User: How does a minibinder hold a site where exposed aromatic and aliphatic side chains lie among positive charges and open loop backbone? The target is a small secreted protein from Mycosphaerellaceae, possibly just one domain of it.

Target: MLKTLRLLLITITTLFLPSVHSQNPSPPALNITAITATNGASILECWRLDNFTVSTVPGTVGALSVFFGQASNVSYTVIPPRTNAGLHRAPTAQFVTFLSGLIHVTLPNSTDDAWIIGGKYGLIFAEDTADVSEYGHGTEYPAKGDTIALEVPLAPGTKLNHTVLHAGGCMWEDQTGL

Starting binder: GGPMSDQQLEDILAQQGLPVDDAPDDFDFDDFLDVFDLDPDASPATRPFMLAIWEDFLRLRRRRRRRRR

Folding the sequences together gives this model.
């Protein structure tokens, strides 16, 4: 009995299927509360940010992403429990990403306000700088622990493209799931 | 504004470590505040705001429990 040993060279081709983000019929958009200014006073608006694309970057292939331009002087800020920061103006036009906590934004001469819950819905934009806002805005941080913010200024001369959806901060019905 | 959608509240609760279906039957408003690590008396506006979200949570939990029966 001759056993013919056939050396079977198994070339295991690992098929890496890219993750493809399933798109709904509506274009994806991110709606965020913005602190801006008009006529020398800080105001709240709800902004639509769009132009999402499907990432081809290694590690995030198939994810939705959008590019807002160049940033400078990024900071990580630890805000103590129960802080009332009072009235202040944005130091520069910047994204603020609250990783945790609850933030109450108030205006000195309006009952318009915004509540920001840290995490997924914790992204805002602030541009009520001293050259455009006389009094700024107020913030309170009613958390028992620290509130963590990542502050991402836009580079000088960079503008954030947006559509104004309405006056006042974004309401829950404005959210798109992003 | 109006109430949170079910999806918004589910997202927020999950990021706080409390998927809606994992809340115990005796889960109360003080337990809810502890999930968010909040002092409801930090400002006059904090408690009313948190009570509104608490009512949204109670509505969501009632709807989820009915769908599972």
């Amino acid at each position: 009995m001759l056993k013919t040993l056939r050396l079977l060279l198994i070339t295991i081709t690992t098929l890496f299927l890219p993750s493809v983000h399933s798109q709904n019929p509506s274009p994806p958009a991110l709606n965020i509360t913005a602190i801006t200014a008009t006529n020398g006073a800080s105001i709240l608006e709800c902004w639509r940010l769009d132009n999402f694309t499907v990432s081809t970057v290694p590690g995030t292939v198939g994810a939705l992403s959008v590019f807002f331009g160049q940033a400078s002087n990024v900071s990580y800020t630890v805000i103590p429990p129960r802080t009332n920061a009072g009235l202040h103006r944005a130091p520069t036009a910047q994204f603020v990403t609250f990783l945790s906590g609850l933030i109450h934004v108030t205006l000195p001469n309006s009952t318009d306000d915004a509540w920001i819950i840290g995490g997924k819905y914790g992204l805002i934009f602030a541009e009520d700088t001293a050259d455009v806002s006389e009094y700024g805005h107020g913030t309170e941080y009613p958390a028992k622990g620290d509130t963590i913010a990542l502050e991402v200024p836009l580079a000088p001369g960079t503008k954030l493209n947006h559509t104004v959806l309405h006056a006042g901060g974004c309401m829950w019905e404005d959210q798109t799931g992003l | 504004g109006g109430p949170m959608s079910d999806q918004q509240l589910e997202d927020i609760l999950a990021q706080q470590g409390l998927p809606v279906d994992d809340a115990p039957d005796d889960f109360d408003f003080d337990d809810f505040l502890d999930v968010f690590d909040l002092d409801p008396d930090a400002s006059p506006a904090t408690r009313p705001f948190m009570l509104a979200i608490w009512e949204d949570f109670l509505r969501l939990r009632r709807r989820r429990r009915r769908r599972r029966r």

Model: It has to cover the greasy patches while finding partners for the polar groups around them. Here the binder's first helix lies along target I117, K120, Y121 and W172, an acidic stretch meets target R82 and K144, and the third helix faces target L102 and W115. All structures and outcomes here are computed predictions, with no experimental check.

User: What does F49I do in the binder's third helix?

Model: It is predicted to impair binding severely. The F49 ring rests against target L102, W115 and I117, whereas the isoleucine variant has no reliable pose. A shorter, branched side chain probably cannot cover that patch.

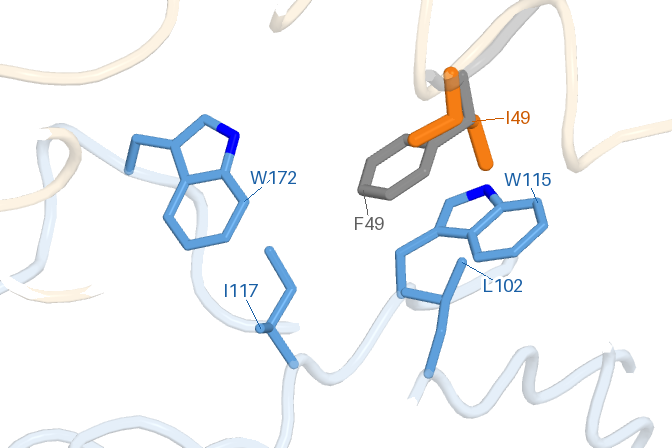
F49I, with the variant laid onto the earlier pose, shows the old side chain in gray, the new in orange and target L102, W115, I117 and W172 in blue. Only one of the repeated predictions is pictured each time, with dashes for its possible hydrogen bonds; a bond that most other predictions lack is treated as absent in the text.

User: And F49M?

Model: Predicted binding again suffers greatly, and the binder's placement is uncertain. Methionine is long and hydrophobic but lacks a flat face, which suggests that target L102, W115 and I117 favor a ring.

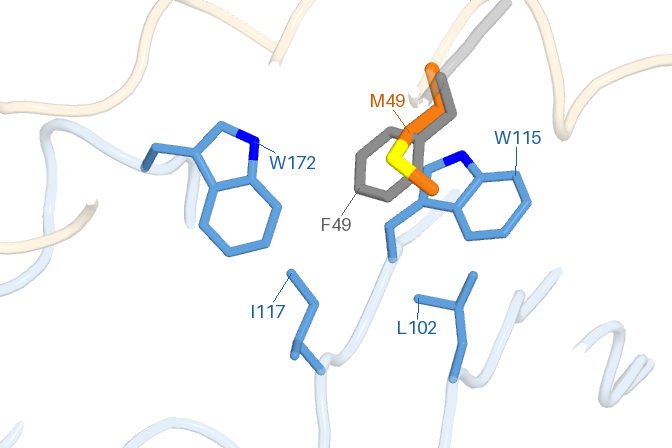
F49M is shown beside target L102, W115, I117 and W172.

User: What about Q15K, in the first helix?

Model: That is predicted to impair binding. Binder Q15 hydrogen-bonds to the backbone of target G118 and K120. Lysine instead touches target G119 and bonds to the L99 backbone. An amide, able to both donate and accept hydrogen bonds, may suit this loop better than a positive charge near K120.

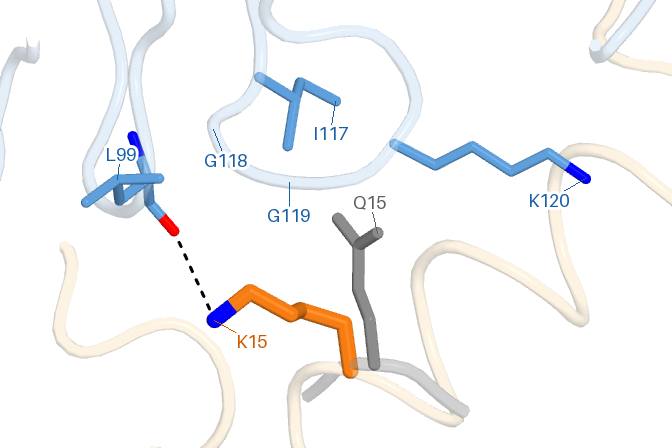
Q15K appears with target L99, I117, G118, G119 and K120.

User: How does M4W fare, in the binder's opening loop?

Model: Binding is expected to weaken. M4 lies against target W172, but tryptophan settles on target I117. Binder S5 and F36 gain contacts, while binder Q8 loses its hold on W172. The bulky ring seems to rearrange this end of the interface.

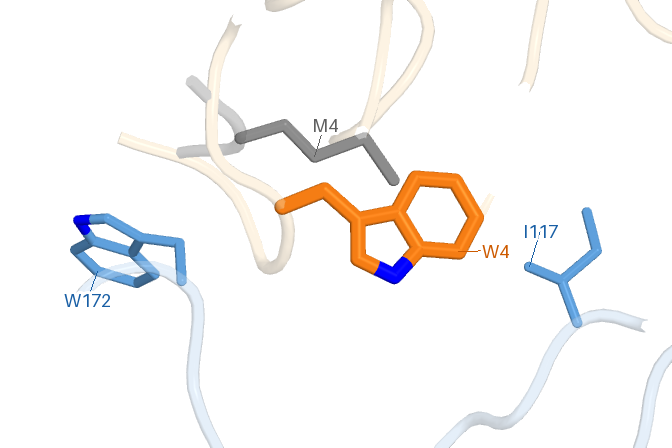
M4W is drawn with target I117 and W172.

User: What happens with D37S, in the loop after the second helix?

Model: Predicted binding is about the same, so the aspartate stays. Serine gives up contact along target K144 and a hydrogen bond to the target G145 backbone, but keeps the backbone-to-backbone bond with K144. That link needs no particular side chain, which may explain the tolerance.

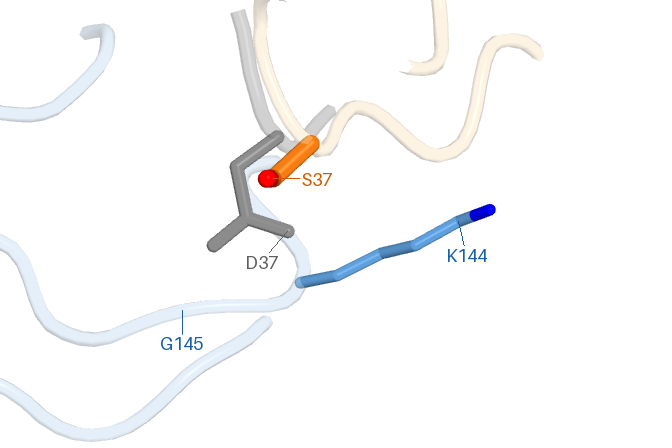
D37S is shown next to target K144 and G145.

User: And G1Q, at the binder's tip?

Model: This substitution is predicted to improve binding. Glycine only grazes target M171. Glutamine lies against target W115, M171 and W172, hydrogen-bonds to the W115 backbone, and pairs its own backbone with that of W172. It plausibly anchors a loose end, and G1Q enters the working design.

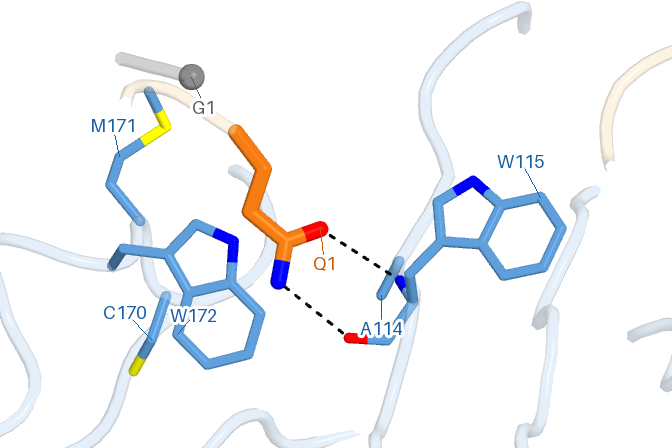
G1Q appears among target A114, W115, C170, M171 and W172.

User: What does F49Y do on that background?

Model: It is predicted to improve binding and is carried forward. Tyrosine keeps phenylalanine's contacts with target L102 and W115, though not I117. Retaining a ring fits the isoleucine and methionine results, but the hydroxyl has no evident partner, so the contacts leave the gain unexplained.

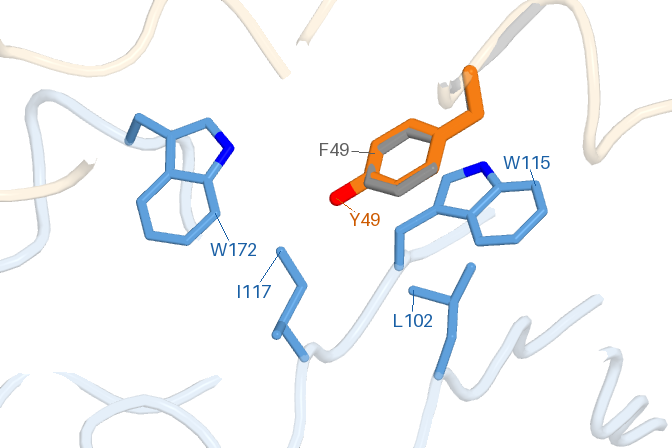
F49Y is drawn with target L102, W115, I117 and W172.

User: What about Q8K, in the first helix?

Model: The prediction is for much poorer binding. Binder Q8 sits against target Y121 and W172 and hydrogen-bonds to the backbone of W172 and Q175. Lysine touches Y121 and Q175 but makes neither bond, and binder Q1 loses its backbone link to W172. The amide appears to fasten the helix to this region.

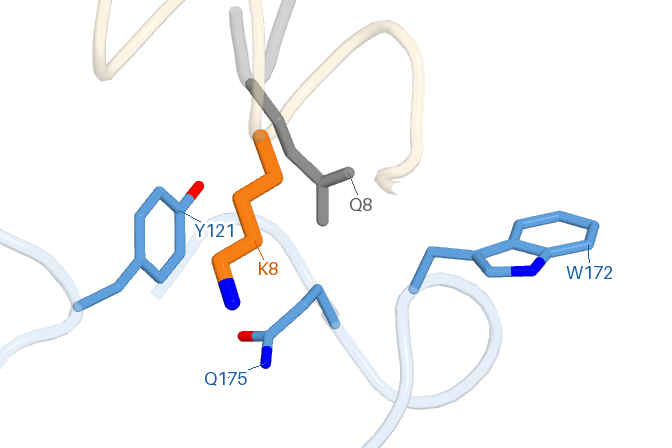
Q8K is shown with target Y121, W172 and Q175.

User: How about G2S, in the opening loop?

Model: It leaves predicted binding essentially unchanged and is not kept. Glycine merely brushes target M171 and W172. Serine hydrogen-bonds to the backbone of target W172 and E173, but binder Q1 loses its backbone bond to W172, so the changes may cancel.

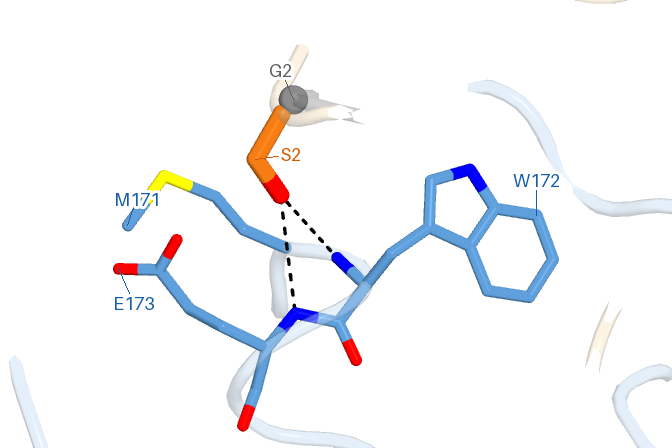
G2S appears beside target M171, W172 and E173.

User: What does M4W do with G1Q and F49Y in place?

Model: It is predicted to impair binding heavily. Methionine's contact with target W172 gives way to a complex with no dependable pose. As before, tryptophan may be too bulky and rigid here.

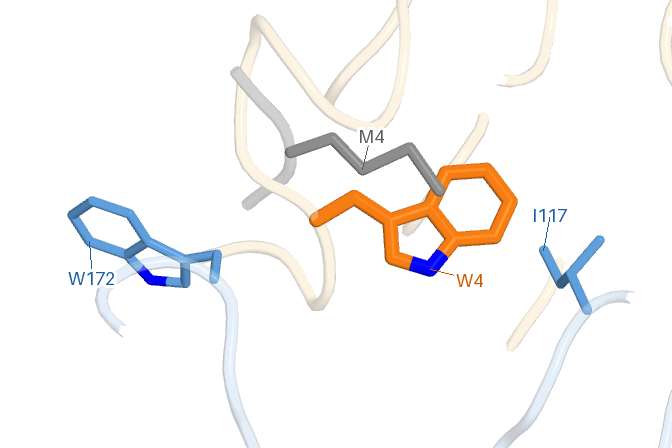
M4W is shown near target I117 and W172.

User: And A45Y, in the third helix?

Model: Modelled binding falls sharply. Alanine touches target W115, while tyrosine reaches both W115 and H104. The added contact does not explain the loss, though so long a ring might be hard to accommodate.

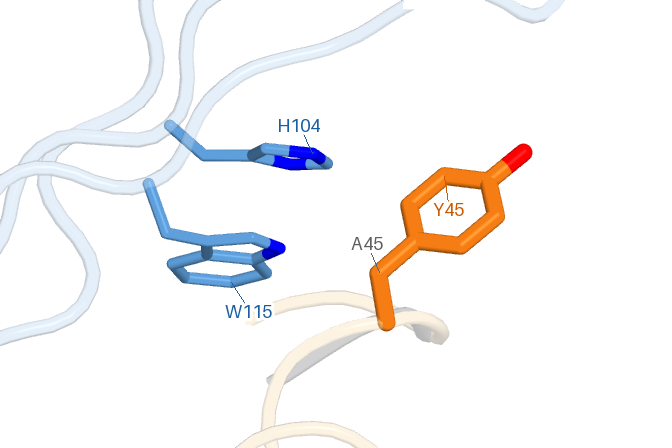
A45Y is drawn with target H104 and W115.

User: What about P48A, in the same helix?

Model: Binding is predicted to improve, and P48A joins the working design. Neither residue touches the target consistently, and binder L38 and D39 even lose some contacts, including D39's backbone bond to target P142. The interface does not account for the gain. Alanine may steady the helix that carries binder Y49, since it restores the backbone NH that proline lacks.

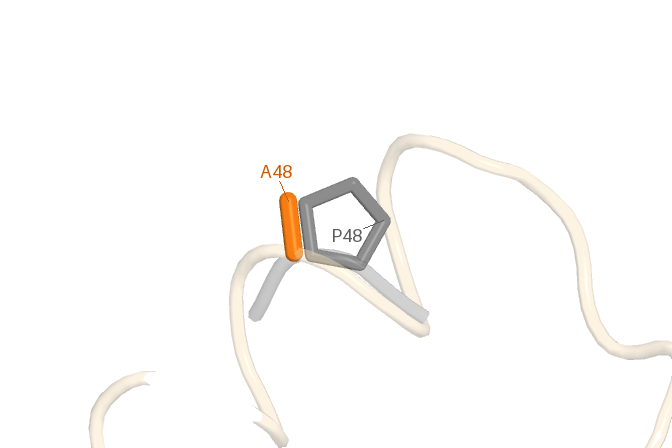
P48A is shown with no target residue close enough to draw.

User: How does A45H fare?

Model: No real change in binding is predicted, so alanine remains. In this design alanine only skims target H104 and W115, while histidine rests on both and hydrogen-bonds to target E140. Its smaller size and polar partner may be why it is tolerated where tyrosine is not, although the backgrounds also differ.

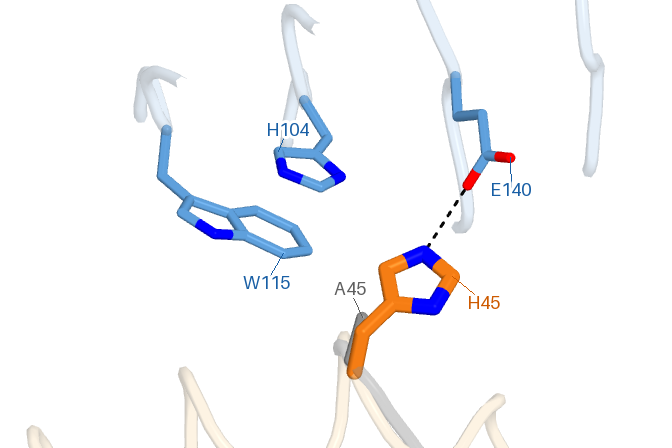
A45H appears with target H104, W115 and E140.

User: And M50E, also in the third helix?

Model: That is predicted to impair binding greatly. Methionine lightly touches target L102, and glutamate makes no lasting target contact. Binder L38 also loses contact with target P142, and binder D39 no longer lies along target K144. A charge at this hydrophobic edge may disturb the binder's own packing.

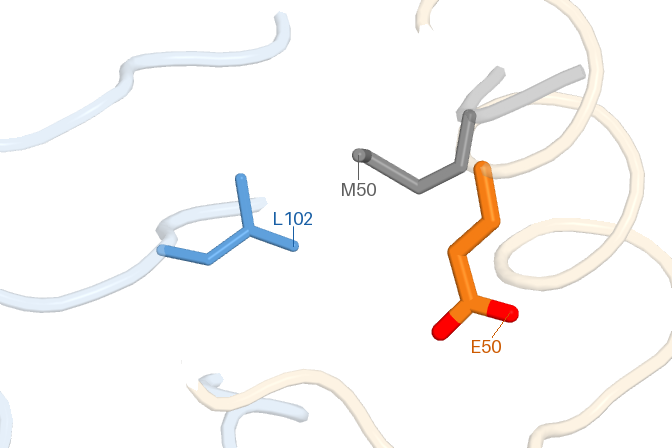
M50E is drawn beside target L102.

User: What does M4Q do?

Model: Weaker binding is predicted. Glutamine gives up methionine's contact with target W172 and only grazes target E173 and Q175. Binder Q1 and Q8 both lose their bonds to the W172 backbone, although binder L9 now touches that residue. Together with the tryptophan variants, this suggests that the position favors a slender, nonpolar side chain.

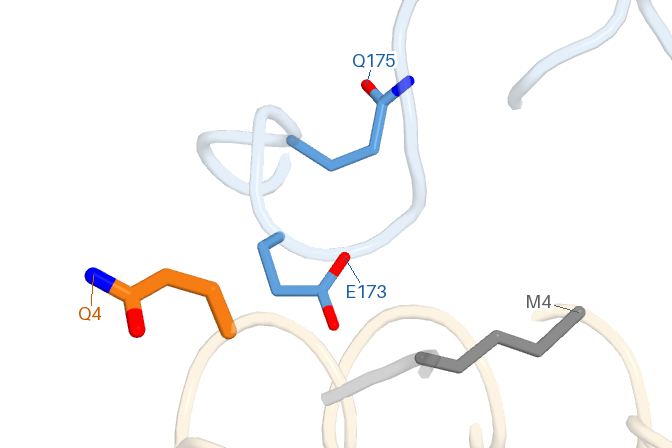
M4Q is shown with target E173 and Q175, with the old binder laid onto the new pose.

User: What about G2S with P48A present?

Model: Predicted binding again holds level, and glycine stays. In place of a glancing contact with target W172, serine bonds to the backbone of target W172 and E173, while binder Q1 loses its W172 bond. It looks like the same even exchange.

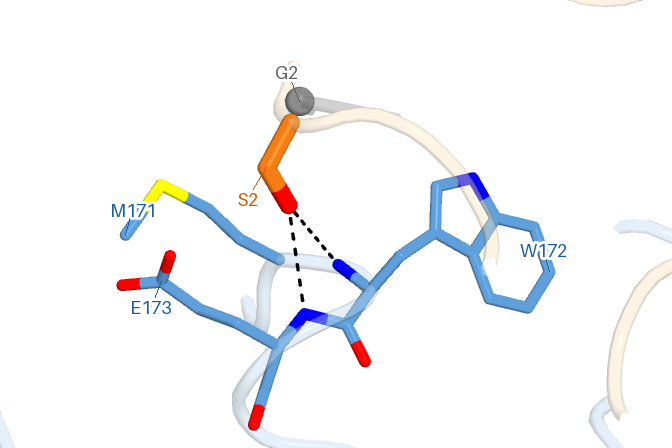
G2S is drawn near target M171, W172 and E173.

User: Which design comes out best overall?

Model: The one carrying G1Q+P48A+F49Y. It is predicted to bind far better than the starting binder, with a confidently modelled interface.

Final binder: QGPMSDQQLEDILAQQGLPVDDAPDDFDFDDFLDVFDLDPDASPATRAYMLAIWEDFLRLRRRRRRRRR

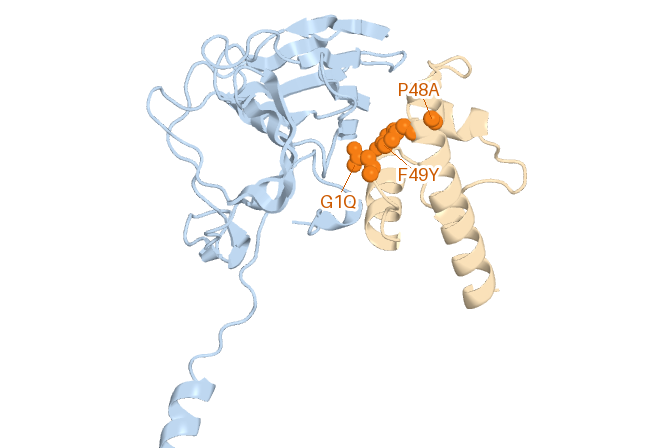
The whole final complex shows the target in pale blue, the binder in pale orange and the side chains that differ from the start as orange spheres.

User: So what does this target want from a binder?

Model: The predictions favor an aromatic ring at binder position 49, preferably tyrosine, against target L102 and W115, with alanine rather than proline at 48. Around target W172 they favor glutamine at binder positions 1 and 8 and methionine at 4. Glutamine at 15 suits the backbone of target G118 and K120.

Other modelled contacts are untested by substitution. Binder I12, F36 and L38 cover hydrophobic surface at target I117, Y121 and L102, while binder D11, D34 and D39 form salt bridges with target K120, K144 and R82, respectively.

Serine at binder position 2 or 37 and histidine at 45 are tolerated without gain. The predictions argue against isoleucine or methionine at 49, lysine at 8 or 15, tryptophan or glutamine at 4, tyrosine at 45 and glutamate at 50.